# Mutating a minibinder against a DUF1797 protein

The target is a DUF1797 domain-containing protein from Planococcaceae.

Target sequence: MSIDYIQKSLETMRYFEKASISETFSNGGTDSYTVHYIHDNLQYEVQCSANEEIILFDSVEAASEWIHIKTNSPATQN

Starting binder sequence: SAADVSPDERKEIIQSAKNKVEWVKENLSGKVAKRELKEYEELVRMLEKGDKDYLDYAVVMWKLDKAAN

The predicted pose of the binder on its target:
């Protein structure tokens, strides 16, 4: 999954206020990362499906880079 | 935008949203699953009604997905 696809998905989410929805990114393994943009806070909220940890990012660049690293790890490791 | 898609493409977009509902049911659980299901079911409902804002969002995401695959 390319960094460009992830970044554009997150930018779209930020652009559309009422119509935007959470998106789930996966590395093909058991872990998935569900992201939505909190328009009130101007932050991306990333939640891991496996452990429900929540991570907040103030920028599209930081959120997309983190997700890219997580979804481009080998599916059977980490 | 909504104006840029054919009737057949619109049907594909709606079906993709429905497939995502099924994916969430099969792959996610707990509070994440409840949020995702609520959001994607609303998306399907609004797309079937022809809501322009939801269709514009769905068209952008559908084009991004096609370009990636």
């Amino acid at each position: 999954m390319s960094i460009d696809y992830i970044q554009k998905s997150l930018e779209t989410m930020r652009y559309f206020e009422k119509a935007s929805i959470s998106e789930t990114f996966s590395n093909g393994g058991t872990d998935s990362y569900t992201v939505h943009y909190i328009h009130d806070n101007l932050q991306y909220e990333v939640q891991c499906s496996a452990n429900e940890e929540i991570i907040l990012f103030d920028s599209v660049e930081a959120a997309s880079e983190w997700i890219h690293i997580k979804t481009n790890s080998p599916a059977t490791q980490n | 935008s909504a104006a840029d898609v054919s009737p057949d493409e619109r049907k594909e977009i709606i079906q993709s949203a429905k497939n995502k509902v099924e994916w969430v049911k099969e792959n996610l659980s707990g509070k994440v699953a409840k949020r995702e299901l609520k959001e994607y079911e609303e998306l399907v409902r609004m797309l079937e009604k022809g809501d322009k804002d939801y269709l514009d969002y769905a068209v952008v995401m559908w084009k991004l997905d096609k370009a990636a695959n």

All structures and outcomes here are computed rather than measured, with each mutation's effect inferred from how a structure prediction model rates the interface.

## Trial 1: E36→F

Predicted affinity is essentially unchanged by E36→F, in the binder's second helix. The glutamate donates no bulk of a ring but hydrogen-bonds to target S22, whereas phenylalanine lies against target S22, E23 and T34. The added packing may roughly repay the lost hydrogen bond. The starting design remains the current lead.

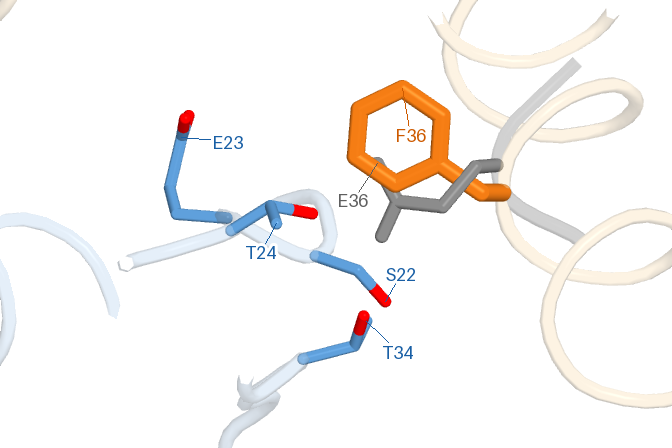
Binder mutation E36→F, with the old side chain gray, the new one orange, and target S22, E23, T24 and T34 blue. The close-ups each come from a single predicted structure, whose polar contacts are dashed; a bond that most other predictions lack is treated as absent in the text.

## Trial 2: Y40→W + D53→E

The calculation is indifferent to Y40→W + D53→E. Tryptophan keeps the tyrosine's packing against target I21 but loses its hydrogen bond to target E23. In the binder's third helix, the longer E53 reaches backbone groups of target E17 and K18 and hydrogen-bonds to them. A loss and a gain may cancel, or neither may matter. The pair is not kept.

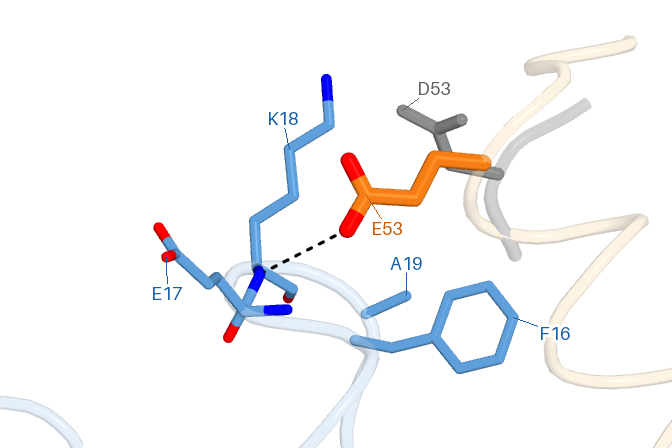
D53→E with target F16, E17, K18 and A19.

## Trial 3: V32→I

V32→I leaves predicted affinity about where it was. The valine, in the binder's second helix, rests on target T34, and isoleucine's extra carbon extends the contact to target Q47 and S49. Covering more of these polar side chains with hydrocarbon apparently earns little, and valine stays.

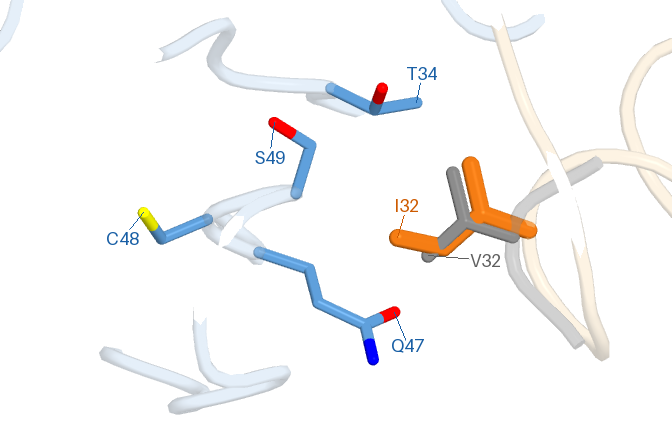
V32→I beside target T34, Q47, C48 and S49.

## Trial 4: L43→F

L43→F is neither favored nor disfavored. From the second helix, the binder's leucine only grazes target I21, while phenylalanine packs against it. Binder Y40 also gains a hydrogen bond to the backbone of target S22, and binder Y57 reaches target M13. These additions bring no clear benefit, so the current lead stands.

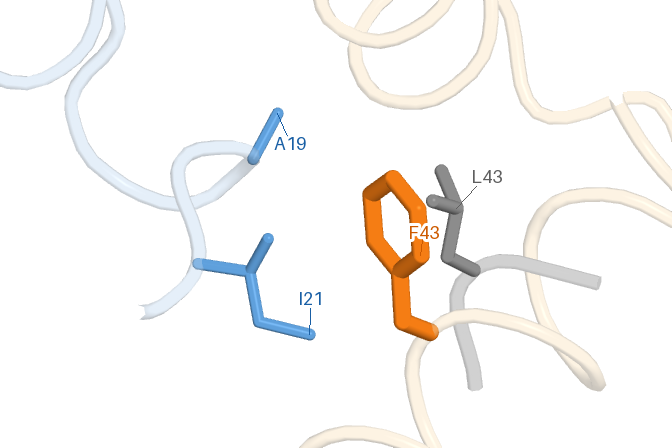
L43→F with target A19 and I21.

## Trial 5: K31→Q

With K31→Q, predicted affinity holds steady. Lysine and glutamine alike make only glancing contact with target E52. The lysine forms no salt bridge there, which may be why its positive charge is dispensable. The mutation is not carried forward.

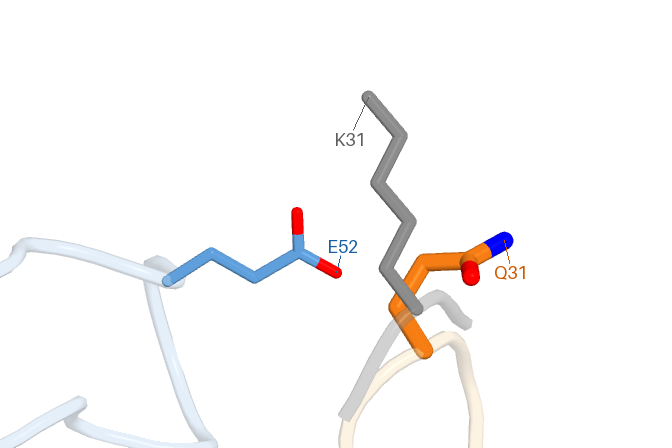
K31→Q and target E52.

## Trial 6: Y40→E

Predicted affinity rises with Y40→E. The binder gives up the tyrosine's packing on target I21 and its hydrogen bond to target E23, leaving a glutamate that merely brushes I21. The contacts do not explain the gain, though it suggests that an aromatic ring is unnecessary here. This design becomes the current lead.

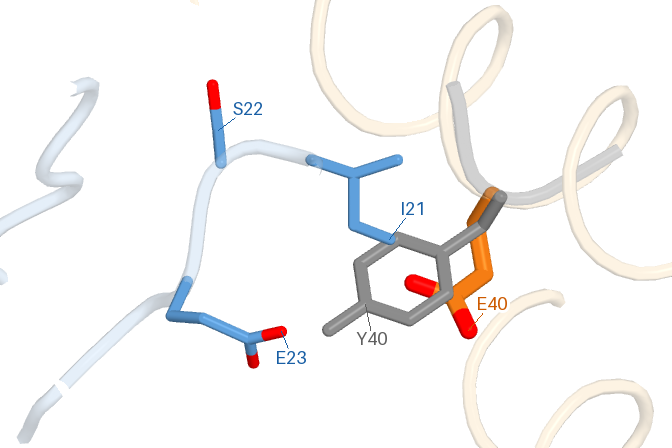
Y40→E with target I21, S22 and E23.

## Trial 7: E39→D + D56→Y

E39→D + D56→Y is strongly disfavored by the calculation. Binder E39 lies along target I21 and hydrogen-bonds to both the backbone and side chain of target S22. Aspartate, a carbon shorter, still bonds to S22 but loses the backbone bond and the I21 contact. In the third helix, binder D56 rests on target F16, whereas tyrosine finds no lasting partner. Either mutation could account for the drop, and both are discarded.

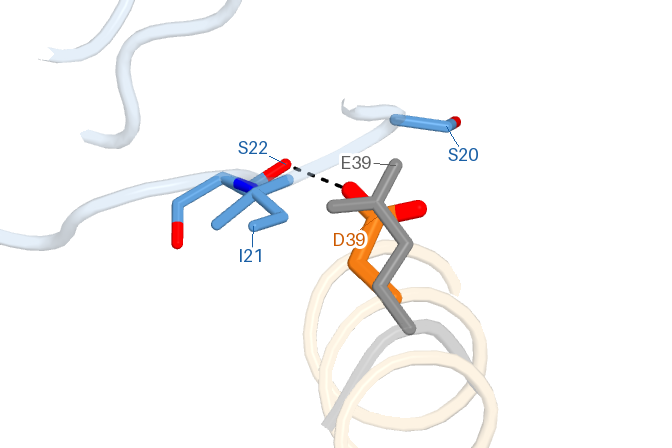
E39→D beside target S20, I21 and S22.

## Trial 8: M61→F

M61→F makes predicted affinity fall sharply. At this third-helix position, both side chains touch target S9, T12 and E23. Farther along, target Y5 loses its contact with binder A68 and gains a hydrogen bond from binder D65. A rigid ring may fit between the target's helix and strand less well than flexible methionine, which is retained.

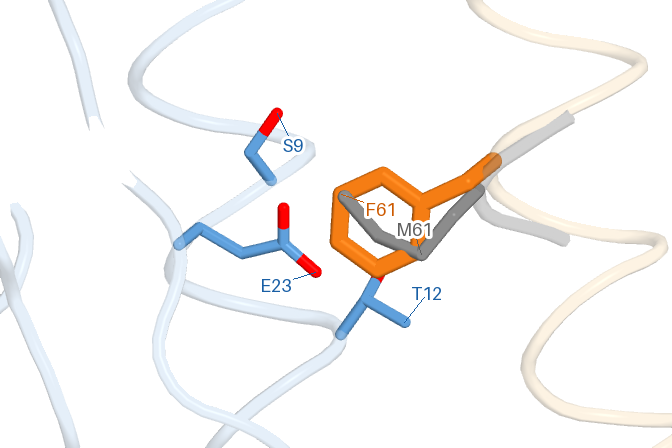
M61→F with target S9, T12 and E23.

## Trial 9: D53→W

The calculation heavily disfavors D53→W. The aspartate sits at the fringe of target F16 and A19, while tryptophan spreads over target F16, E17, K18 and I21. Meanwhile, binder E39 loses its bond to the backbone of target S22, and both it and binder L43 leave target I21. The large ring seems to win its contacts at the expense of more useful ones. The current lead keeps D53.

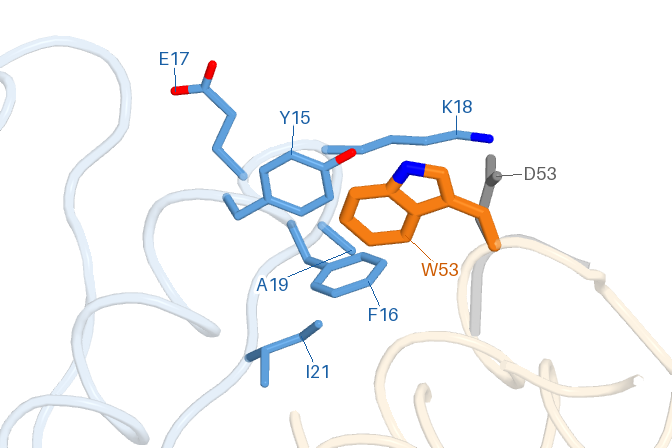
D53→W among target Y15, F16, E17, K18, A19 and I21.

## Trial 10: Y54→S

Predicted affinity falls steeply with Y54→S. In the current lead, this third-helix tyrosine lies against target A19 and hydrogen-bonds to the backbone of target K18. With serine, the model cannot place the binder reliably, so no new contacts can be described. Serine also has a hydroxyl, but probably lacks the reach and surface to hold this target loop. Y54 stays.

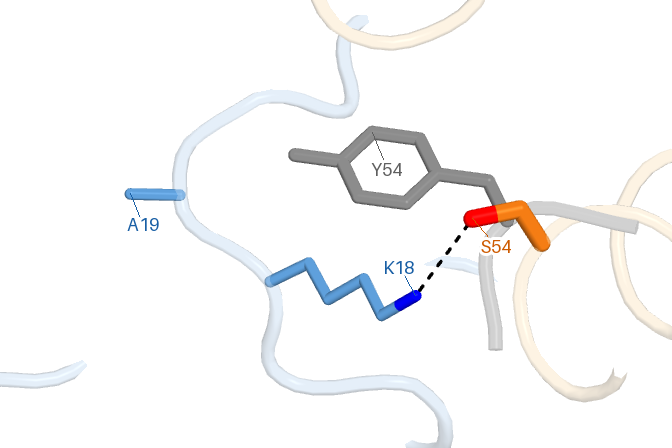
Y54→S with target K18 and A19.

## Trial 11: E36→I + E40→R

E36→I + E40→R is favored by the calculation. Binder position 36 trades contact with target S22 for packing on target T34, whose methyl group suits isoleucine. Where binder E40 hardly reached target I21, arginine packs along it, hydrogen-bonds to the backbone of target S22 and forms a salt bridge with target E23.

Arginine's hydrocarbon stem and charged tip plausibly match this run of nonpolar, polar and acidic groups, but the trial does not separate the two mutations. Although binder R35 loses its salt bridge to target E45, the double mutant becomes the current lead.

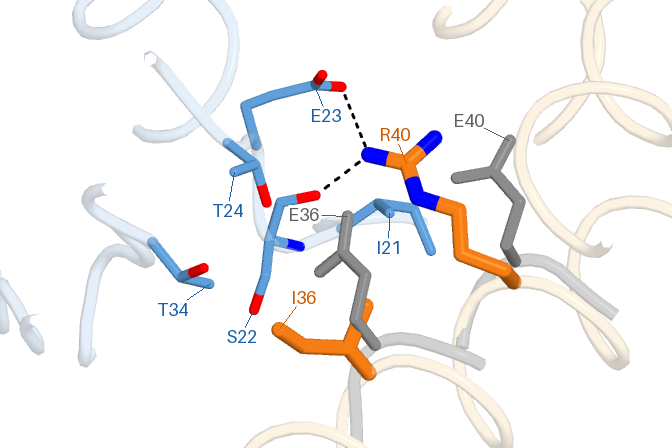
E36→I + E40→R with target I21, S22, E23, T24 and T34.

## Trial 12: L28→S + L64→Y

A large fall in predicted affinity follows L28→S + L64→Y. L28, in a binder loop, skims target S32 and S49, and serine makes no consistent contact. In the third helix, tyrosine keeps the contacts of L64 with target Y5 and K8 and adds target S9. The contacts offer no clear cause: the ring may be too bulky, or L28 may support the binder's own fold. Both leucines are retained.

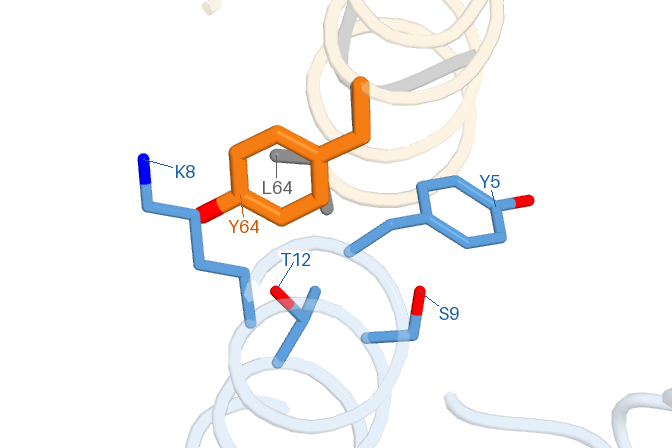
L64→Y beside target Y5, K8, S9 and T12.

## Trial 13: M61→F

Tried on the current lead with I36 and R40, M61→F is again disfavored. Phenylalanine meets the same target residues as methionine: S9, T12 and E23. Gains elsewhere, including a salt bridge from binder D51 to target K18, do not compensate. A loss in both backgrounds strengthens the inference that side-chain shape matters here, and M61 stays.

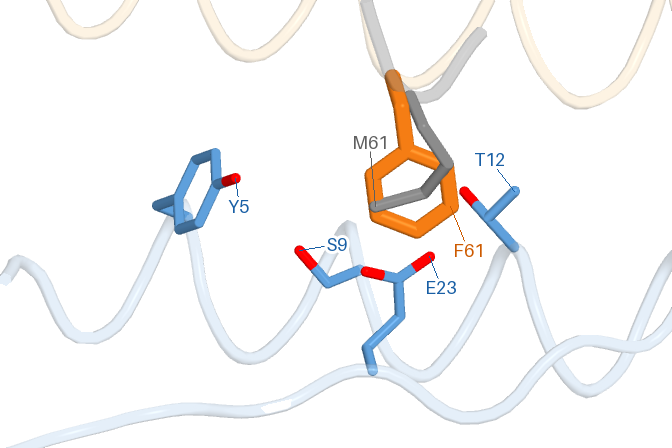
M61→F with target Y5, S9, T12 and E23.

## Trial 14: Y57→A

Predicted affinity falls with Y57→A. From the third helix, the tyrosine spans target T12, F16, A19 and I21 and hydrogen-bonds to target E23 and the I21 backbone. Alanine retains only packing on F16 and I21. Binder E39 and R40 also lose their hydrogen bonds to target S22, suggesting that the tyrosine helps seat this loop against the binder's second helix. The mutation is dropped.

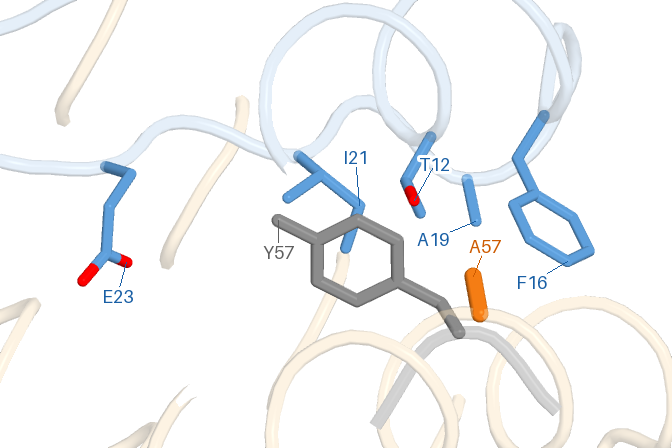
Y57→A among target T12, F16, A19, I21 and E23.

## Trial 15: V32→T

V32→T makes no appreciable difference to predicted affinity. Valine leans on target Q47 in the current lead, and the similarly sized threonine hydrogen-bonds to it instead. That bond may be worth little more than the bonds to water it replaces. The current lead is unchanged.

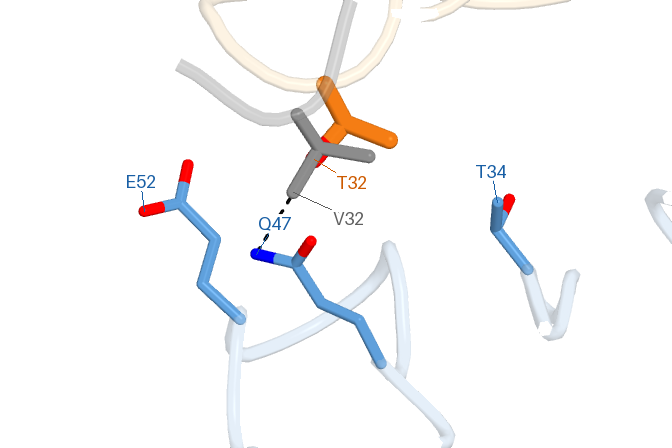
V32→T with target T34, Q47 and E52.

## Trial 16: V32→H

The calculation shows no preference for V32→H. Histidine widens the valine's contact with target Q47 to include target T34 and S49, and hydrogen-bonds to T34. Since isoleucine and threonine are also neutral, this binder position appears tolerant of both polarity and moderate added size. Valine remains.

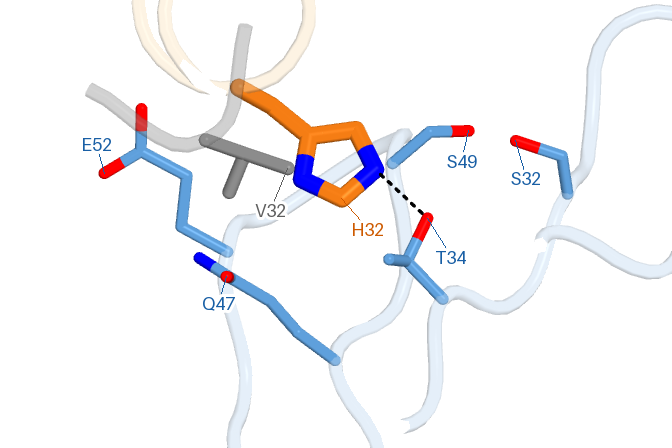
V32→H beside target S32, T34, Q47, S49 and E52.

## Trial 17: K31→H + M61→H

K31→H + M61→H is disfavored. Binder position 31 loses its faint contact with target E52, while histidine at 61 keeps target S9 and E23 but leaves target T12. The earlier tolerance at 31 and sensitivity at 61 make methionine's loss the likelier cause, although this pair cannot establish it. Neither mutation is kept.

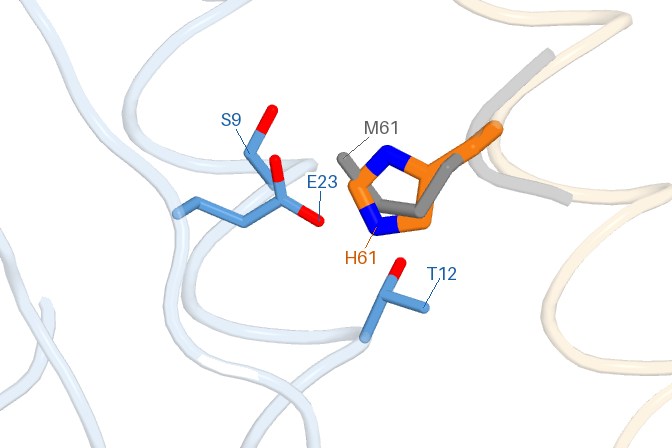
M61→H with target S9, T12 and E23.

## Trial 18: V60→A

Predicted affinity scarcely moves with V60→A. The binder's valine touches target T12 and F16, and alanine reaches only F16. Binder Y57 and M61 also cover target T12 in the current lead, which may make the valine's share expendable. With no gain from the mutation, V60 stays.

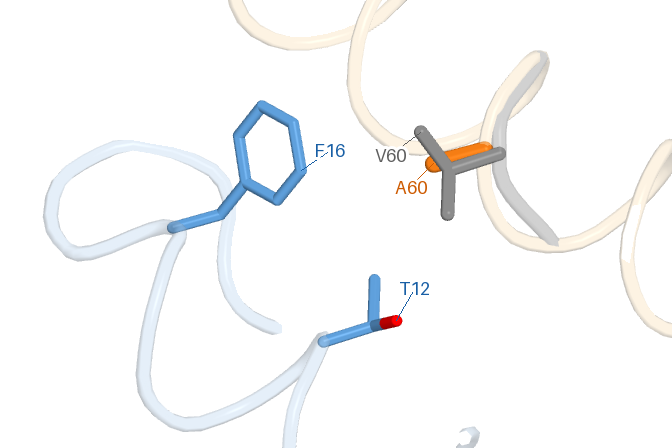
V60→A beside target T12 and F16.

## Trial 19: L43→Y

With L43→Y, predicted affinity rises. Tyrosine turns the leucine's marginal contact with target I21 into packing, plausibly because a broad ring covers that nonpolar side chain well. Yet phenylalanine also packed there in trial 4, without benefit. The difference could lie in the hydroxyl, which shows no hydrogen bond to the target, or in the binder now carrying I36 and R40. The mutation joins the current lead.

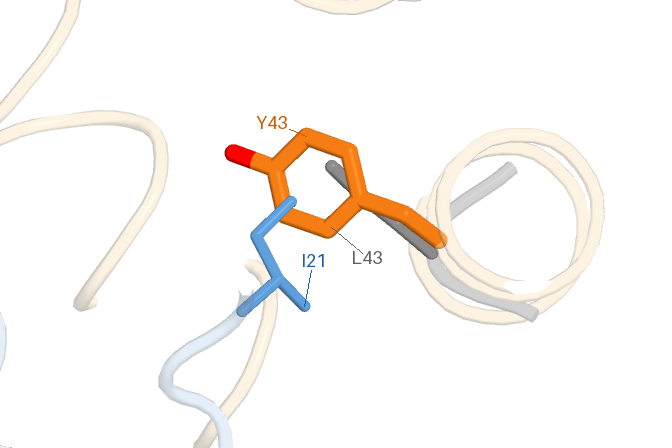
L43→Y and target I21.

## The final design

The best design overall carries E36→I + Y40→R + L43→Y relative to the start. Its predicted affinity is far higher, and its interface is modelled with confidence.

Final binder sequence: SAADVSPDERKEIIQSAKNKVEWVKENLSGKVAKRILKEREEYVRMLEKGDKDYLDYAVVMWKLDKAAN

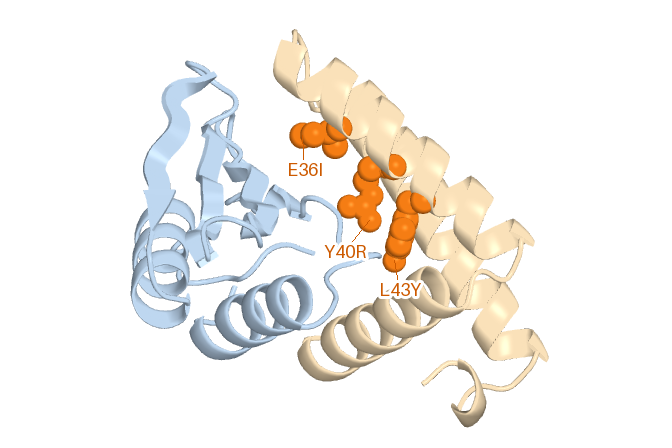
The whole final complex, with the target pale blue, the binder pale orange, and side chains that differ from the start as orange spheres.

## What this target wants from a binder

The predictions favor a binder that holds the target's F16–E23 stretch with both packing and hydrogen bonds, including bonds to its backbone. On the binder's second helix, this means a glutamate at 39 reaching target S22, an arginine at 40 spanning target I21 to E23, and a tyrosine at 43 against target I21, with isoleucine at 36 on target T34. The evidence for binder I36, E39 and R40 comes from paired mutations, so their individual shares are uncertain.

On the third helix, the predictions favor tyrosines at 54 and 57, which combine a broad ring with a hydrogen-bonding tip, and a flexible methionine at 61 against target S9, T12 and E23. Keeping binder D56 and L64, along with L28 in the loop, is prudent, although each is tested only in a pair. Binder positions 31, 32 and 60 tolerate the replacements tried but gain nothing from them.

The calculations argue against shrinking binder Y54 or Y57, putting a ring at 61, or placing tryptophan at 53. Extra contact alone is a poor guide to predicted affinity, since several larger side chains touch more of this target without improving the design.